Designing a minibinder against a mosquito ubiquitin-related modifier

The target is the ubiquitin-related modifier 1 homolog of Culex quinquefasciatus.

Target sequence: MDDTIDDEVISAGSTITVEFSGGAETLFGGVREHVVPLDGSKIVLLEEMLRWLRDNLLTGDAGLFMQENTVRPGILVMINDTDWDLMGEIDYILQPGDHILFISTLHGG

Starting binder sequence: MSEEERKILRAFGLLKRRNGISNPPLFRAGMTMRDIVEALKEVLEGREGEYDREVARLLRITPELWEEFRRLAREALR

This is the structural model for those sequences.
């Protein structure tokens, strides 16, 4: 006697999680965590994900998040708890299930 | 990274995604993204030793998958 509730775990096969902290979430509607689809061949490298975030989720001045094709100075990027400097920065190849954390460090008080 | 090199790297990313191949912990092996791109360029050119043993092991790519990579990369570079 089970209800028709789909109890299957939502597949992470073609998505990643993006998280904003340190005030960066204010640039994205105050939402700290977002699921980003990797669907098809549109988002392969992290740089492509940055452009997707800018074009689809950003709610303010893009210059407060991106400078050219990378993050603005003062934003730290972690890929699965590792500093992106060790992972190739904007050239990192995104994997399904990745967790990308953006931390703004420009708010000192 | 040049536009050409980024296209090559992107083609490799597509190969891995289509085949469920994970990124290895390259930084723990002392390798950088530049090292990977250079290896990919050698594979694309078909040179002897194109499957550098250490790179191929870390990337978990079979010879058959390298042929698919070459096709994807050449298409991206046109």
């Amino acid at each position: 006697m089970d209800d028709t509730i789909d109890d299957e775990v939502i597949s992470a096969g073609s998505t990643i999680t993006v998280e904003f902290s340190g005030g960066a979430e204010t640039l994205f509607g105050g939402v700290r965590e977002h699921v980003v689809p990797l669907d098809g061949s549109k988002i392969v490298l992290l740089e492509e994900m940055l452009r997707w975030l800018r074009d689809n989720l950003l709610t303010g001045d893009a210059g407060l998040f991106m400078q050219e094709n990378t993050v603005r100075p003062g934003i730290l990027v972690m890929i699965n708890d590792t500093d992106w400097d060790l992972m190739g920065e904007i050239d990192y190849i995104l994997q399904p299930g990745d967790h990308i954390l953006f931390i703004s460090t420009l708010h000192g008080g | 990274m040049s536009e050409e090199e980024r296209k090559i790297l992107r083609a490799f990313g597509l190969l891995k995604r289509r085949n469920g191949i994970s990124n290895p912990p390259l930084f723990r092996a002392g390798m950088t993204m530049r090292d990977i791109v250079e290896a990919l360029k050698e594979v694309l050119e078909g040179r002897e030793g194109e499957y550098d043993r250490e790179v191929a092991r870390l990337l978990r790519i079979t010879p058959e998958l390298w042929e698919e990579f070459r096709r994807l990369a050449r298409e991206a570079l046109r």

All structures and outcomes here are computed predictions, and none has been confirmed by experiment.

The first design makes two swaps in the starting binder, Pro25 to Glu and Met33 to Ala. Pro25, in helix 2, has no stable contact with the target, while Met33, in helix 3, rests against target Gly88 and Asp91. The design scores below the starting binder, which remains the baseline. Glu25 finds no partner, and Ala33 only grazes target Met87, Gly88 and Asp91. Losing methionine's reach is a likely cause, though replacing the proline may also matter.

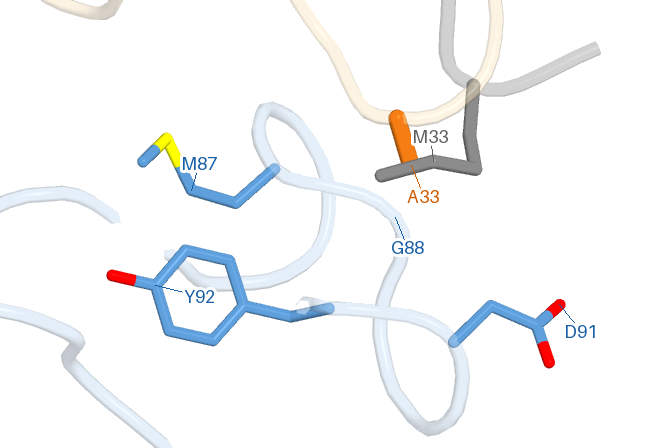
Binder Met33 to Ala, with the old side chain in gray, the new one in orange, and target Met87, Gly88, Asp91 and Tyr92 in blue. In every panel, a dashed line is a polar contact in that particular model; the text goes by what most predictions agree on, which may be fewer bonds.

The next design combines Leu15 to Phe, Phe27 to Tyr and Leu72 to Ile. Of the old residues, only Phe27 in helix 2 meets the target, at Thr82, Leu86 and Met87. It scores slightly above the baseline, and all three swaps are carried forward. Tyr27 keeps only the Met87 contact, while binder Asn23 gains a hydrogen bond to target Tyr92. That bond may help, but the small gain cannot be assigned to one swap.

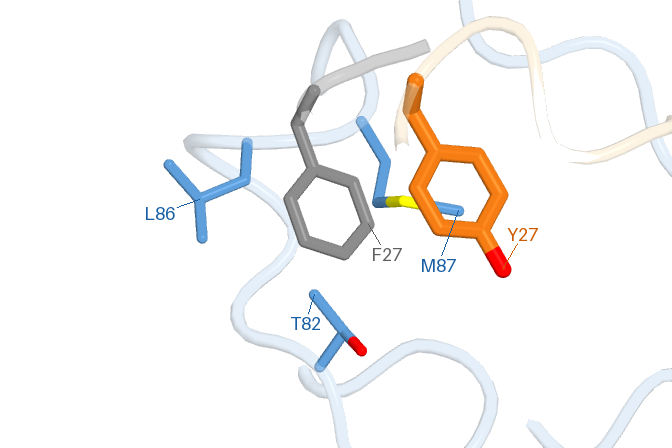
Binder Phe27 to Tyr, beside target Thr82, Leu86 and Met87.

Tyr27 to Phe is then tried with Asp35 to Ala and Asp52 to Gln. Tyr27 lies against target Met87, and neither aspartate has a lasting target contact. The result falls below the baseline. Phe27 touches target Met87 and Tyr92, but binder Arg10 and Leu14 lose their contacts with target Ser41. This loosening along helix 1 may outweigh the extra ring contact.

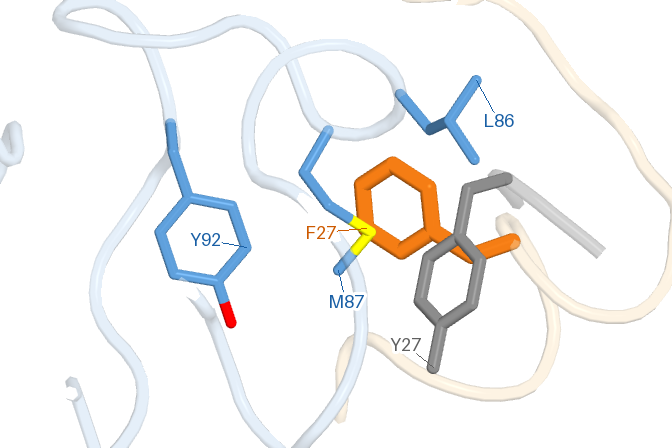
Binder Tyr27 to Phe, near target Leu86, Met87 and Tyr92.

Two swaps in helix 1 follow, Leu9 to Phe and Arg17 to Leu. Leu9 brushes target Leu45, Asp91 and Ile93. Arg17 lies against target Leu38 and Val44 and hydrogen bonds to the backbone of Gly40, Ile43 and Leu94. This design scores far below the baseline. It has no reliably predicted placement on the target, so its contacts cannot be read. A leucine side chain cannot donate arginine's hydrogen bonds, which is a plausible cause, although the bulkier Phe9 could contribute.

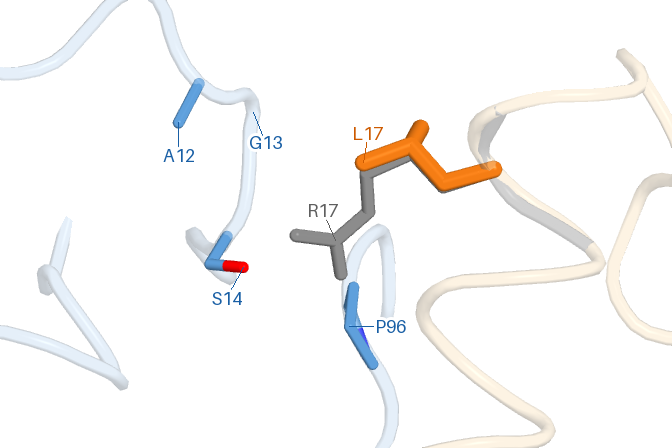
Binder Arg17 to Leu, with the old binder overlaid on the new pose near target Ala12, Gly13, Ser14 and Pro96.

Another design carries Arg6 to Gln, Arg17 to Tyr and Tyr27 to Met. Arg6, in helix 1, touches target Leu45 and forms salt bridges with Glu47 and Asp91, while Arg17 bonds to the target backbone and Tyr27 meets target Met87. The score lands far below the baseline. The binder's position is again too uncertain to interpret. Removing both arginines probably costs charge pairing as well as backbone hydrogen bonds.

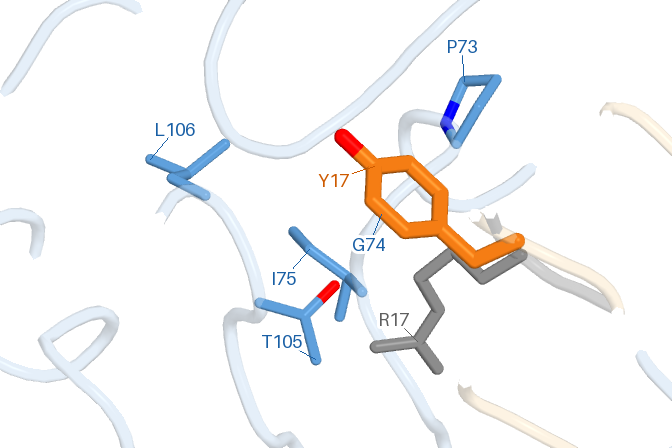
Binder Arg17 to Tyr, with the old binder overlaid on the new pose near target Pro73, Gly74, Ile75, Thr105 and Leu106.

Next come Asn19 to His and Asn23 to Gln. Asn19, in helix 1, has no regular partner on the target. Asn23, in helix 2, hydrogen bonds to target Tyr92, the backbone of Ile93 and, through its own backbone, Gln95. The pair scores above the baseline and is carried forward. Gln23 keeps the backbone bond and packing with Gln95 but loses the other bonds, and His19 makes no lasting contact. The contacts do not explain the gain.

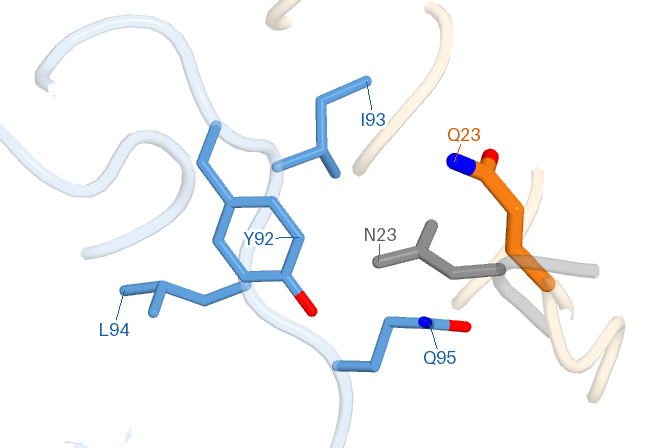
Binder Asn23 to Gln, alongside target Tyr92, Ile93, Leu94 and Gln95.

Lys16 to Met, Tyr27 to Gln and Arg47 to Lys are made together. Lys16, in helix 1, skims target Ile93 and Gln95, Tyr27 rests on target Met87, and the loop residue Arg47 has no stable contact. The design scores about level with the baseline and is not kept. Met16 settles against target Ile93 and Gln27 still reaches Met87, so that contact does not seem to require a ring.

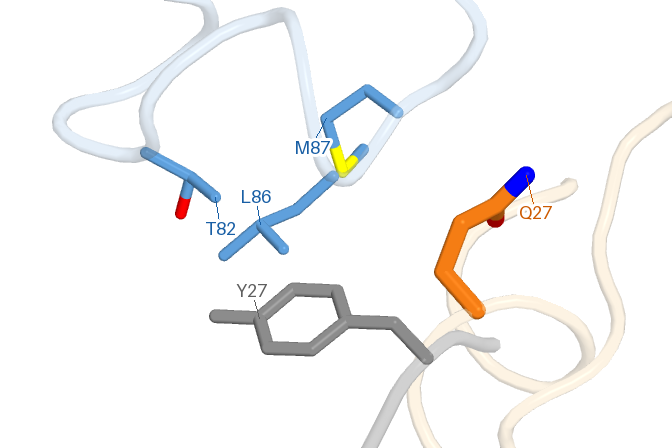
Binder Tyr27 to Gln, facing target Thr82, Leu86 and Met87.

A related design takes just Lys16 to Met and Tyr27 to Gln, replacing the same residues near target Ile93, Gln95 and Met87. It scores below the baseline. Met16 and Gln27 contact the target as in the previous design, but binder Met1 leaves target Asp91, and binder Gln23 loses its backbone bond to target Gln95. These losses may account for the drop. The two designs differ only at binder position 47, whose influence has no evident source in direct contacts.

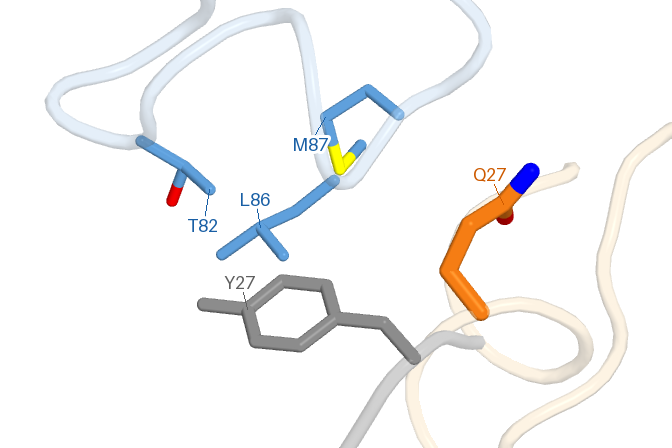
Binder Tyr27 to Gln, shown with target Thr82, Leu86 and Met87.

The swaps Met1 to Lys, Arg17 to Thr and Gln23 to His all fall at the interface. In the baseline, Met1 touches target Asp91, Arg17 meets target Leu38 and bonds to the Ile43 backbone, and Gln23 holds target Gln95. Together they score far below the baseline. Lys1 gains a salt bridge to Asp91 and His23 engages target Tyr92, Ile93 and Gln95, but Thr17 merely grazes target Pro96, and binder Arg10 loses packing against target Leu45 and Glu48. Threonine is probably too short to replace arginine, and the added contacts do not appear to compensate.

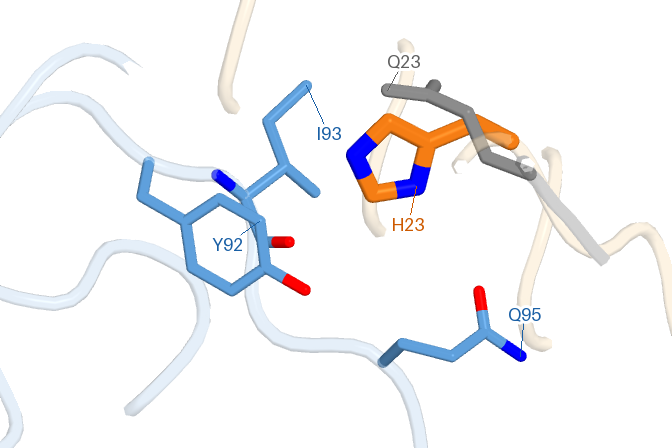
Binder Gln23 to His, next to target Tyr92, Ile93 and Gln95.

Lys16 to Met is now paired with Gln23 to Asn. Lys16 lightly touches target Ile93 and Gln95, while Gln23 lies against Gln95 and makes a backbone bond to it. This design scores above the baseline and takes its place. Met16 makes only the same glancing contacts, but Asn23 adds hydrogen bonds to Gln95 and the Ile93 backbone. The shorter amide may fit this target loop well, though either swap could supply the gain.

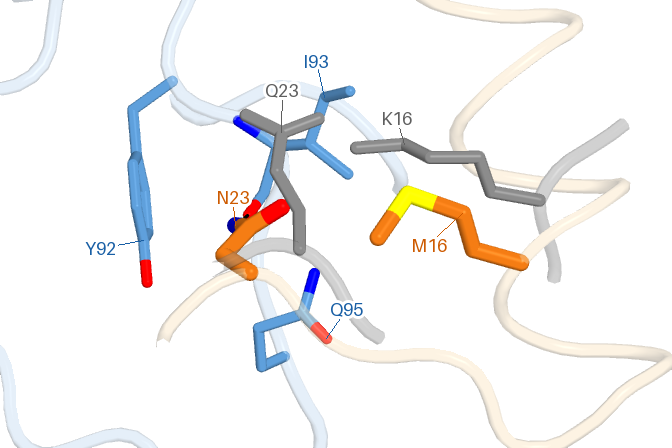
Binder Gln23 to Asn and Lys16 to Met, with target Tyr92, Ile93 and Gln95.

The following design joins Gly20 to Glu, Tyr27 to Phe and Asp35 to Ala. Only Tyr27 has a consistent partner, target Met87. The score is essentially unchanged, and the baseline stays. Phe27 adds target Tyr92 and binder Leu9 closes on target Leu45 and Asp91, while binder Asn23 loses its hydrogen bonds to target Gln95. The gains in packing may simply offset the lost bonds.

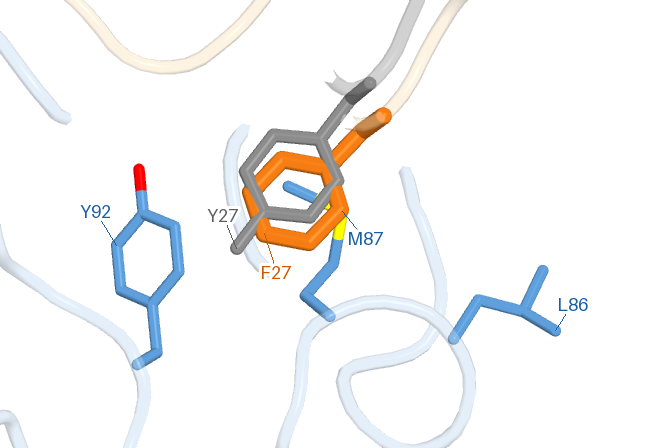
Binder Tyr27 to Phe, beside target Leu86, Met87 and Tyr92.

Arg17 to Phe is tried with Tyr27 to Val and Arg60 to Trp. Arg17 contacts target Leu38 and the Ile43 backbone, Tyr27 touches target Met87, and Arg60 sits in a loop with no stable target contact. The design comes out far below the baseline. Val27 retains Met87, Trp60 finds no partner, and Phe17 nestles against target Leu38, Gly40, Val44 and Leu94 without hydrogen bonding. Binder Asn23 also loses bonds to target Ile93 and Gln95. As with the other replacements of Arg17, the likely lesson is that this site needs a long side chain able to donate hydrogen bonds as arginine does.

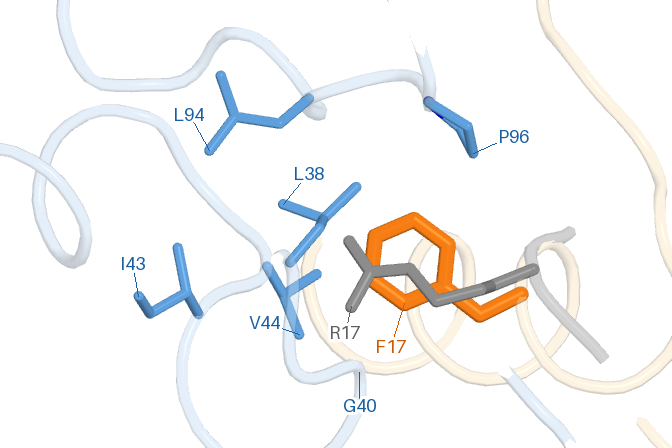
Binder Arg17 to Phe, among target Leu38, Gly40, Ile43, Val44, Leu94 and Pro96.

Asn23 to Gln is then combined with Asp52 to Gln. Asn23 bonds to target Ile93 and Gln95, whereas Asp52, in helix 4, has no regular contact. Scoring on a par with the baseline, the design is set aside. Gln23 keeps the bonds involving backbone atoms and loses the other bond to Gln95, but binder Ser22 now supplies one. This compensation may be why either amide serves here.

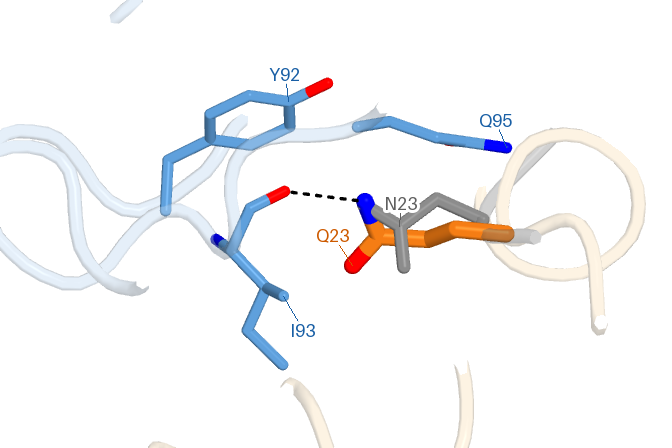
Binder Asn23 to Gln, near target Tyr92, Ile93 and Gln95.

Met31 to Phe and Arg60 to Gly alter two binder loop residues, neither in lasting contact with the target. The design scores about even with the baseline, which is retained. The new residues also lack partners. Binder Tyr27 gains a hydrogen bond to the backbone of target Met87 as binder Asn23 loses one to target Gln95, changes that may cancel.

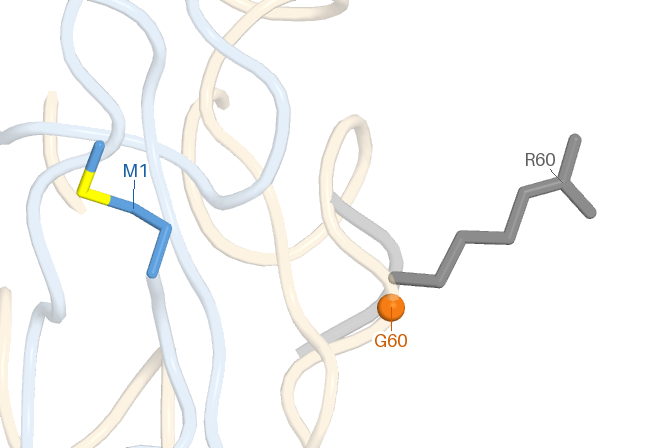
Binder Arg60 to Gly, shown with target Met1.

The best design overall is the baseline established by Lys16 to Met and Gln23 to Asn. It scores far above the starting binder, and its interface is predicted with confidence. Its net swaps are Leu15 to Phe, Lys16 to Met, Asn19 to His, Phe27 to Tyr and Leu72 to Ile, with position 23 back at its original asparagine.

Final binder sequence: MSEEERKILRAFGLFMRRHGISNPPLYRAGMTMRDIVEALKEVLEGREGEYDREVARLLRITPELWEEFRRIAREALR

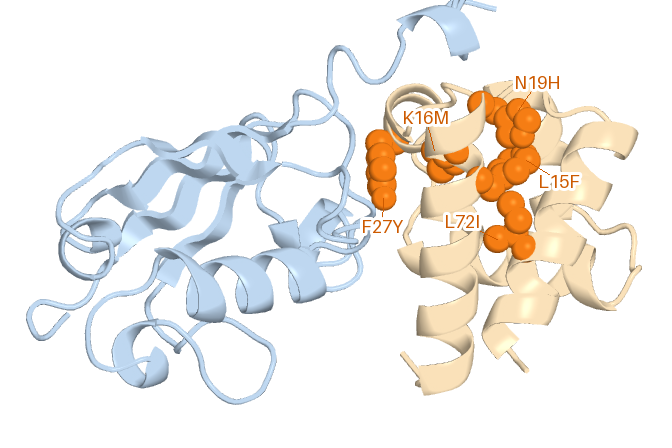
The final complex, with the target in pale blue, the binder in pale orange and the side chains that differ from the start as orange spheres.

The predictions favor a binder whose first helix presents arginines to this target. Binder Arg17 is the clearest case, lying against target Leu38 and hydrogen bonding to the Ile43 backbone. Every design with Leu, Tyr, Thr or Phe there scores far below its baseline, although each also carries other swaps. Binder Arg6 pairs with target Glu47 and Asp91, and binder Arg10 with target Glu48. Nearby, binder Phe12 and Leu14 provide nonpolar surfaces for target Ile93 and Val44, respectively.

Beyond that helix, the predictions favor an amide, Asn or Gln, at binder position 23 to meet target Ile93 and Gln95. Position 27 reaches target Met87 with several side chains, and the best design uses Tyr. A long nonpolar residue such as Met at position 33, against target Gly88, appears preferable to Ala. The changes to avoid are shortening that methionine and, above all, trading the hydrogen bonding of Arg17 for hydrophobic contact, even when the replacement touches more of the target.